The target is a phage protein from Redjacvirus.

Target sequence: MSTKVEYQELRKVYQDKAVEKGRLMLGFIETISGDVSKYSQKMMADEMAMGFRENYVEHDKIGDQYAESIADLRKAQESMETAIFYIVKALHHGNAMDLLNLEAE

Starting minibinder: MRTEKERELEELMEEFLDLVFEAKAEKEKGNPEKAEEVKRKAEEYYEKVREKQLEVLRETGDVDKVFLALFRLAKREMNR

Here is the predicted structure of the unmutated complex.
Amino acid sequence: MSTKVEYQELRKVYQDKAVEKGRLMLGFIETISGDVSKYSQKMMADEMAMGFRENYVEHDKIGDQYAESIADLRKAQESMETAIFYIVKALHHGNAMDLLNLEAE
Amino acid sequence: MRTEKERELEELMEEFLDLVFEAKAEKEKGNPEKAEEVKRKAEEYYEKVREKQLEVLRETGDVDKVFLALFRLAKREMNR
């Protein structure tokens, strides 16, 4: 097996691994986002149920913190998507030796 | 085990990615006519990938979020 063919096989392995690790990380971010939403809503509802003025202040504070957390988690998602894309892009940058084979497949 | 349509989708996507990156490489080498020719081919494969994705969605009821992210970002790259 030539070194060129060995390298092409390794690139396919890395691309598959990058996609799989991406699925795990995006799934993890989704899980965190869901839990942040669930517990923020529960805490806000608990404050409203108490019904004193300081509870309304705390409710609004929890809502603001929730919005900040979700915004950060969306940025994490976008960053991960971008990272996976550039890994895939790097694996598709043949050195000059690989360009001929990409069209055959 | 993947279905036949999922395999076909992955093959179309790989060809789409290859064409996108080839067009960018030809543009960087200073071959704008070749780059545009390859980009037109990439646009044809973009539509084939879209159509096959819909077939896969209809059969499986599911969409691979990593696949969609890569598809979106590659389309964006093609147009930069």

Every structure and binding outcome here is computed, not measured.

Do the replacements D18->E and F21->W make the starting design a weaker binder?

Result: Yes, it is predicted to be weaker. On the binder's first helix, D18 hydrogen-bonds to target H92, whereas the longer E18 only rests against it. W21 keeps the phenylalanine's contacts with target F85, K89 and H92 and adds V88, but the binder shifts, and its L17, V66 and L70 each lose a contact. Extra bulk at either position may be responsible. The starting design remains the incumbent, the best so far.

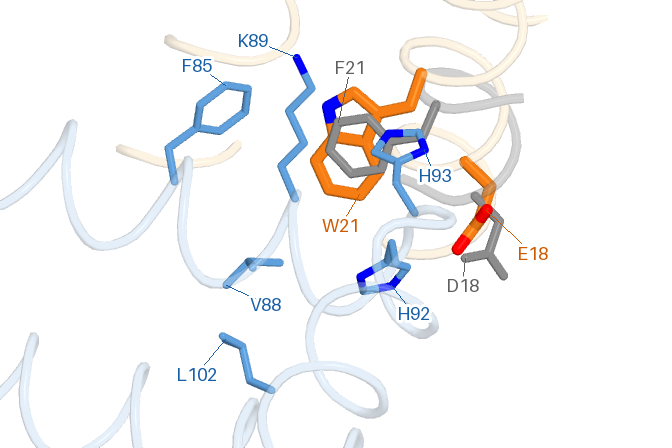
F21->W and D18->E beside target F85, V88, K89 and H92, with old side chains gray, new ones orange and target residues blue. Only one of the repeated predictions is pictured each time, with dashes for its possible hydrogen bonds; the text follows the consensus of the predictions, so the two can differ.

Can you say whether E14->K with L70->F raises binding?

Result: It doesn't; it lowers predicted binding. Reversing the charge at binder position 14 removes hydrogen bonds to target Q15 and H92, and binder L17 also leaves H92. On the third helix, F70 keeps the leucine's contacts with target I84, F85 and V88 and reaches V19, apparently without making up the loss.

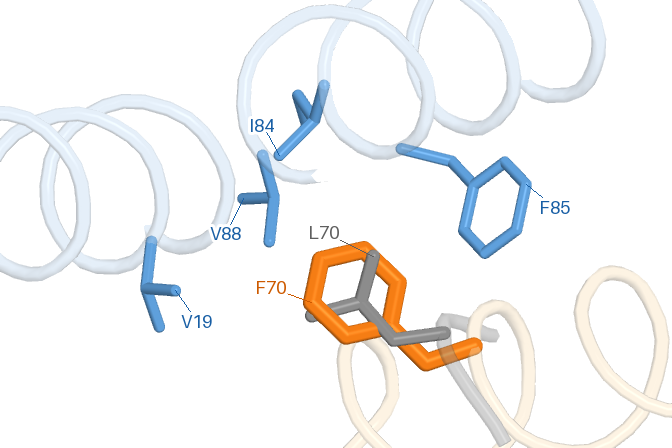
L70->F beside target V19, I84, F85 and V88.

Would E22->R, R72->L and L73->V together be a gain or a loss for binding?

Result: A predicted loss. Leucine cannot keep binder R72's salt bridge to target E81. V73 still meets target E81 and F85, while position 22, previously free, only grazes target L99 and L100. The binder shifts, trading some contacts for others, so the missing bridge is just one plausible cause.

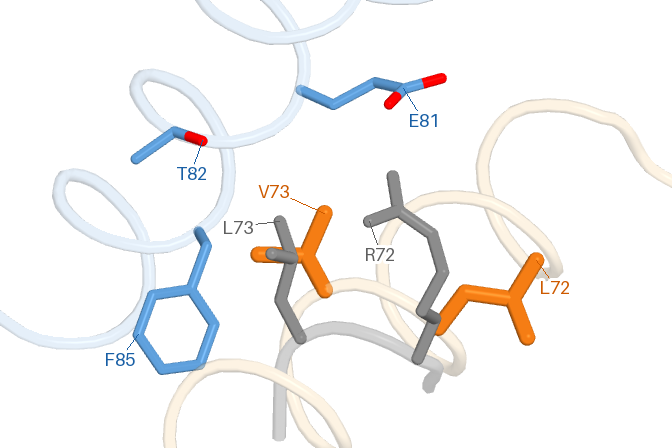
L73->V and R72->L beside target E81, T82 and F85.

How should the design with E14->V, E15->I and A69->V rank against the incumbent?

Result: Below it in predicted binding, with no reliable placement on the target. Valine cannot make binder E14's hydrogen bonds, and it may crowd the spot where A69 meets target E81. Binder E15 has no steady contact to lose.

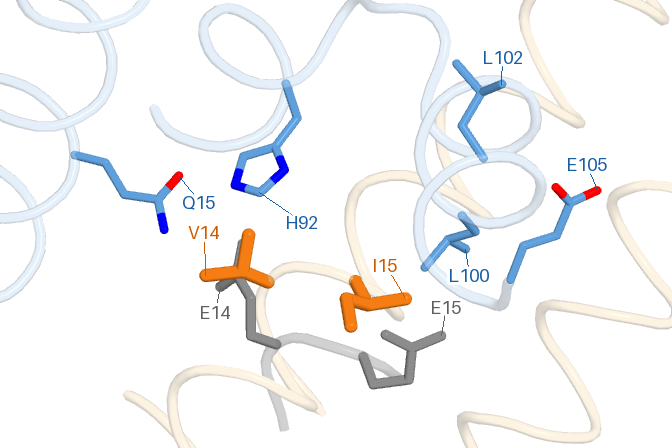
E14->V and E15->I with target Q15, H92, L100 and L102.

Does F67->Y make this a weaker binder?

Result: No, a stronger one, by prediction. On the binder's third helix, F67 has no lasting contact with the target, but Y67 lies against target V19. The added hydroxyl may help the ring settle at the edge of the interface, where its polar tip could remain in water. This design becomes the incumbent.

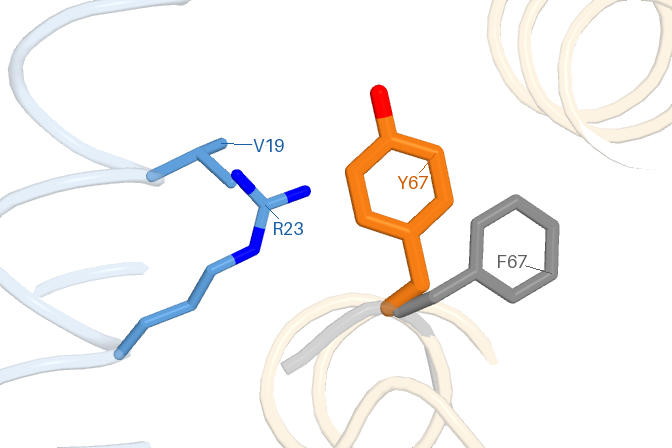
F67->Y beside target V19 and R23.

Do E14->D, D18->E and V63->L raise binding?

Result: They don't; predicted binding falls sharply, and the bound arrangement becomes uncertain. In the incumbent, E14 and D18 both hydrogen-bond to target H92, while loop residue V63 has no steady partner. Both acids keep their charge, which suggests that reach matters, though no replacement is tested alone.

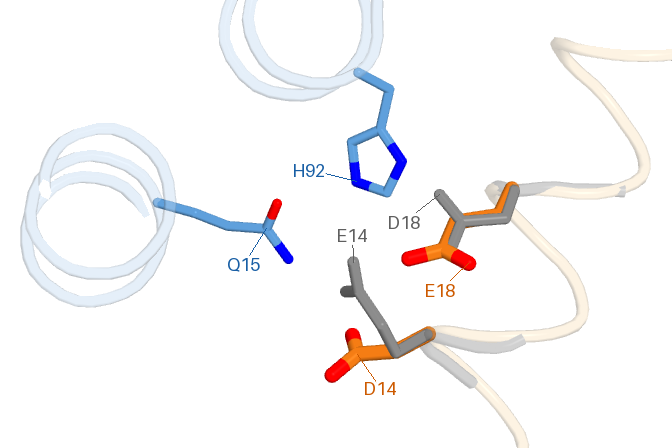
E14->D and D18->E, laid onto the earlier design's pose, beside target Q15 and H92.

Would F21->Y with A74->W be a gain or a loss?

Result: A large predicted loss, leaving no trustworthy pose. Tyrosine adds a hydroxyl to the binder ring that sits against target F85, K89 and H92. Tryptophan needs far more room than binder A74, which just brushes target F85. Either could spoil the fit.

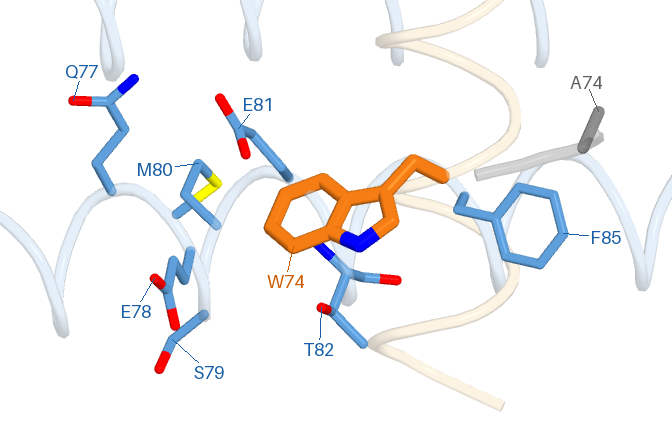
A74->W, laid onto the earlier design's pose, near target E81, T82 and F85.

Where should A69->S, E77->Y and M78->F place a design relative to the incumbent?

Result: Far below it in computed binding. Binder S69 still touches target E81, and position 78 stays out of contact. Y77 lies against target F85 and K89 but forfeits the glutamate's salt bridge to K89. Elsewhere, binder D18 gains a bridge to target R11 and binder V66 reaches target I84, so the contacts hardly explain so large a drop.

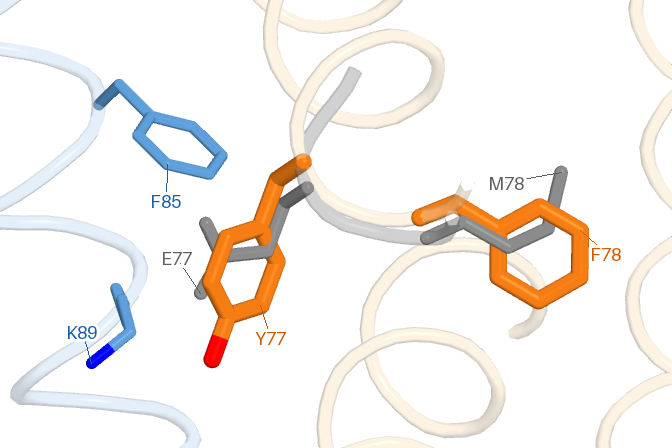
E77->Y and M78->F with target F85 and K89.

Do M13->R and L73->F weaken the binder?

Result: Yes, it is predicted to be much weaker, and it cannot be placed with confidence. Binder M13 has no steady target contact, whereas L73 fits against target E81 and F85. A rigid ring may be too bulky there, although the new arginine could also contribute.

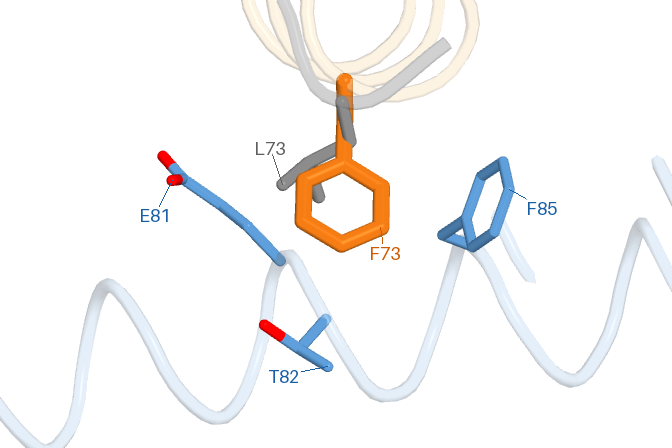
L73->F with target E81, T82 and F85.

Can you say whether E14->N, K65->Y and A74->F raise binding?

Result: They don't; they greatly lower it in the prediction, and no dependable pose emerges. The replacements alter binder E14's hydrogen-bonding group, remove the charge that pairs binder K65 with target E30, and again enlarge A74 near target F85. Their effects cannot be separated.

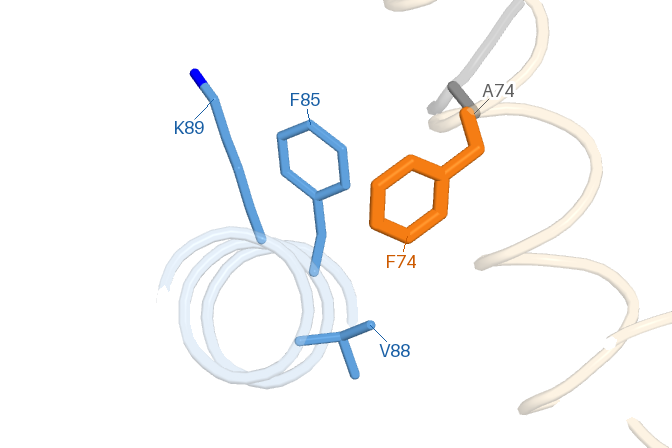
A74->F with target F85, V88 and K89.

Would F21->Y on its own be a gain or a loss?

Result: A large predicted loss, again without a reliable pose, so this replacement does harm even without A74->W. Binder F21 nestles among target F85, K89 and H92, where a hydroxyl may lack either room or a hydrogen-bond partner.

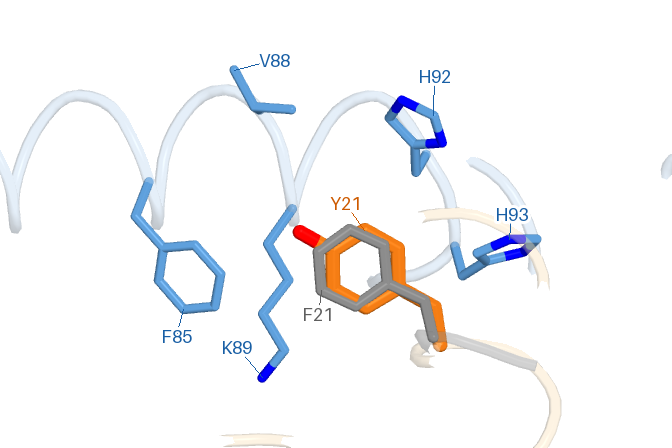
F21->Y with target F85, V88, K89 and H92.

How should the design with K24->E, E77->S and M78->L rank against the incumbent?

Result: Above it in predicted binding. The salt bridge to target K89 moves from the binder's third helix to its first: S77 gives it up and only skims target F85, while E24 makes it from a position that had no steady contact. Removing a lysine near K89 may also ease repulsion. Binder D18 gains a hydrogen bond to target N95, and position 78 remains uninvolved. All three replacements enter the incumbent and share the credit.

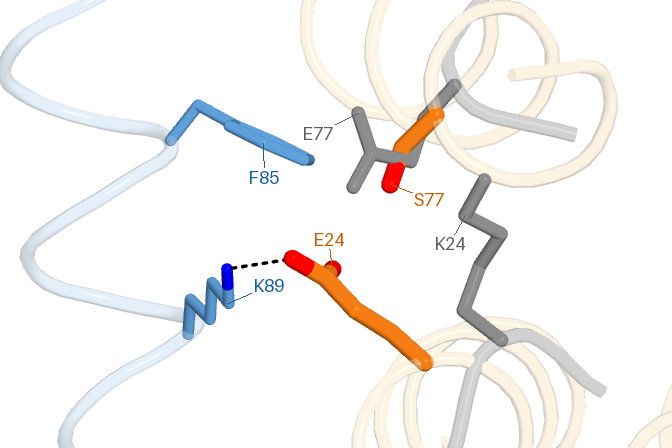
E77->S and K24->E beside target F85 and K89.

Do V63->L and R76->E make this a weaker binder?

Result: No, it is predicted to be stronger, and both are carried forward. Neither binder position holds a steady target contact before or after, so contacts do not explain the gain. V63->L also appeared alongside E14->D and D18->E, which now look the likelier causes of that loss.

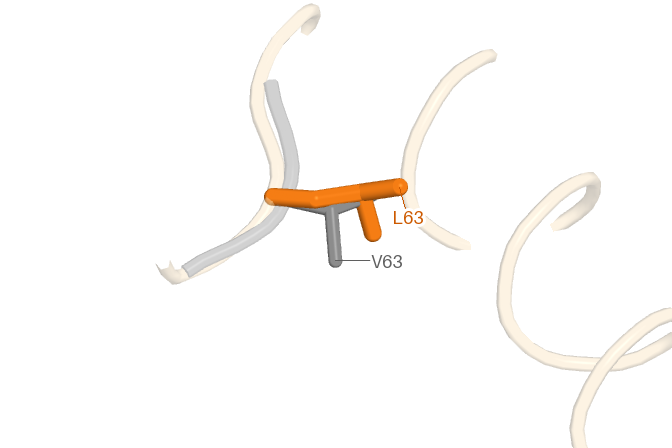
V63->L, with no target residue close enough to be drawn.

Does D18->K raise binding?

Result: It doesn't; modelled binding drops. In the incumbent, D18 hydrogen-bonds to target H92 and N95 and rests against N95 and A96. The longer, positive lysine exchanges all this for contact with target N101. Binder E15 and L19 also lose target L99, and binder L17 loses H92, suggesting that the short acid helps seat this stretch of helix.

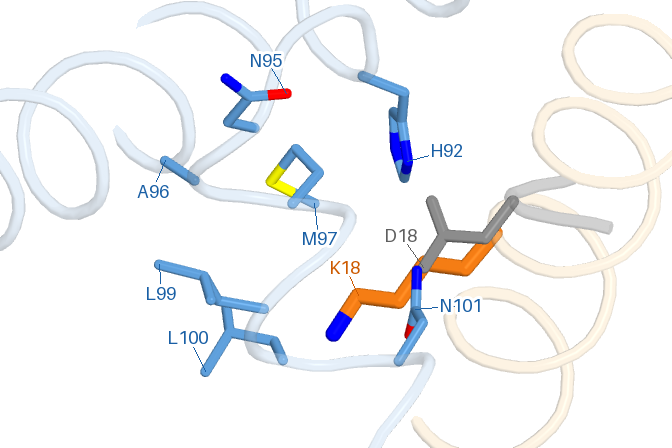
D18->K with target H92, N95, A96 and N101.

Would E37->N be a gain or a loss?

Result: Neither one; predicted binding is about the same. This position on the binder's second helix has no steady target partner as either acid or amide, which probably explains its indifference. The incumbent keeps E37.

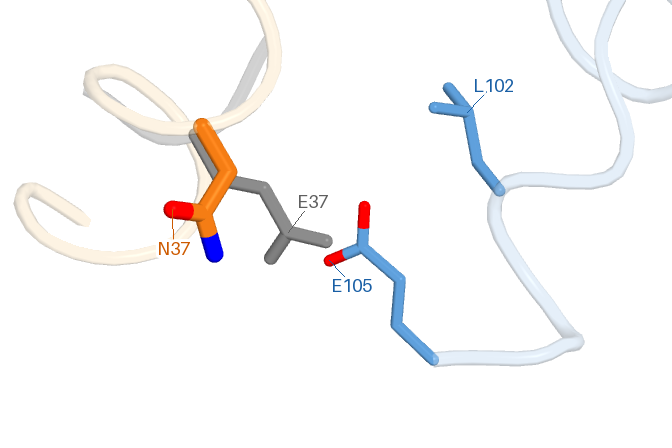
E37->N with target L102 and E105.

How should the design with R2->L and L73->G rank against the incumbent?

Result: Far below it in predicted binding, with no convincing placement. Binder R2 lies in a loop without steady target contact. Glycine at 73 removes the side chain that meets target E81 and F85 and may loosen the helix, making it the likelier cause.

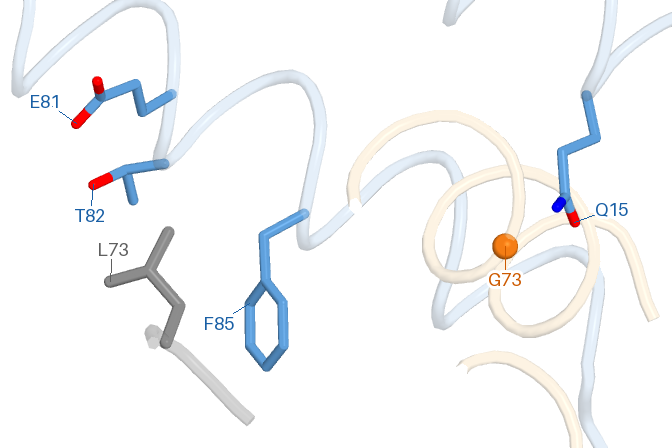
L73->G, laid onto the earlier design's pose, near target E81, T82 and F85.

The best design overall carries K24->E, V63->L, F67->Y, R76->E, E77->S and M78->L. It is predicted to bind far better than the start, with a confidently modelled interface.

Final sequence: MRTEKERELEELMEEFLDLVFEAEAEKEKGNPEKAEEVKRKAEEYYEKVREKQLEVLRETGDLDKVYLALFRLAKESLNR

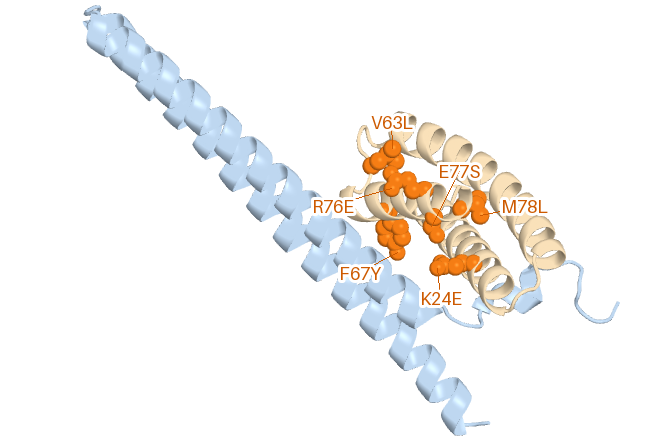
The final complex, with the target pale blue, the binder pale orange and side chains that differ from the start as orange spheres.

What, then, does this target want from a binder? The predictions favor nonpolar side chains fitted around target F85: phenylalanine at binder position 21 and leucines at 70 and 73. Nearby, binder V66 and Y67 cover target V19. They also favor well-placed polar groups, with binder E14 and D18 hydrogen-bonding around target H92, and salt bridges from binder E24, D64 and R72 to target K89, R23 and E81, respectively.

They argue most directly against tyrosine at binder position 21 and lysine at 18, each tested alone. With less certainty, because the replacements came in groups, they discourage changing E14, removing the charge of R72, resizing L73, or enlarging A69 or A74.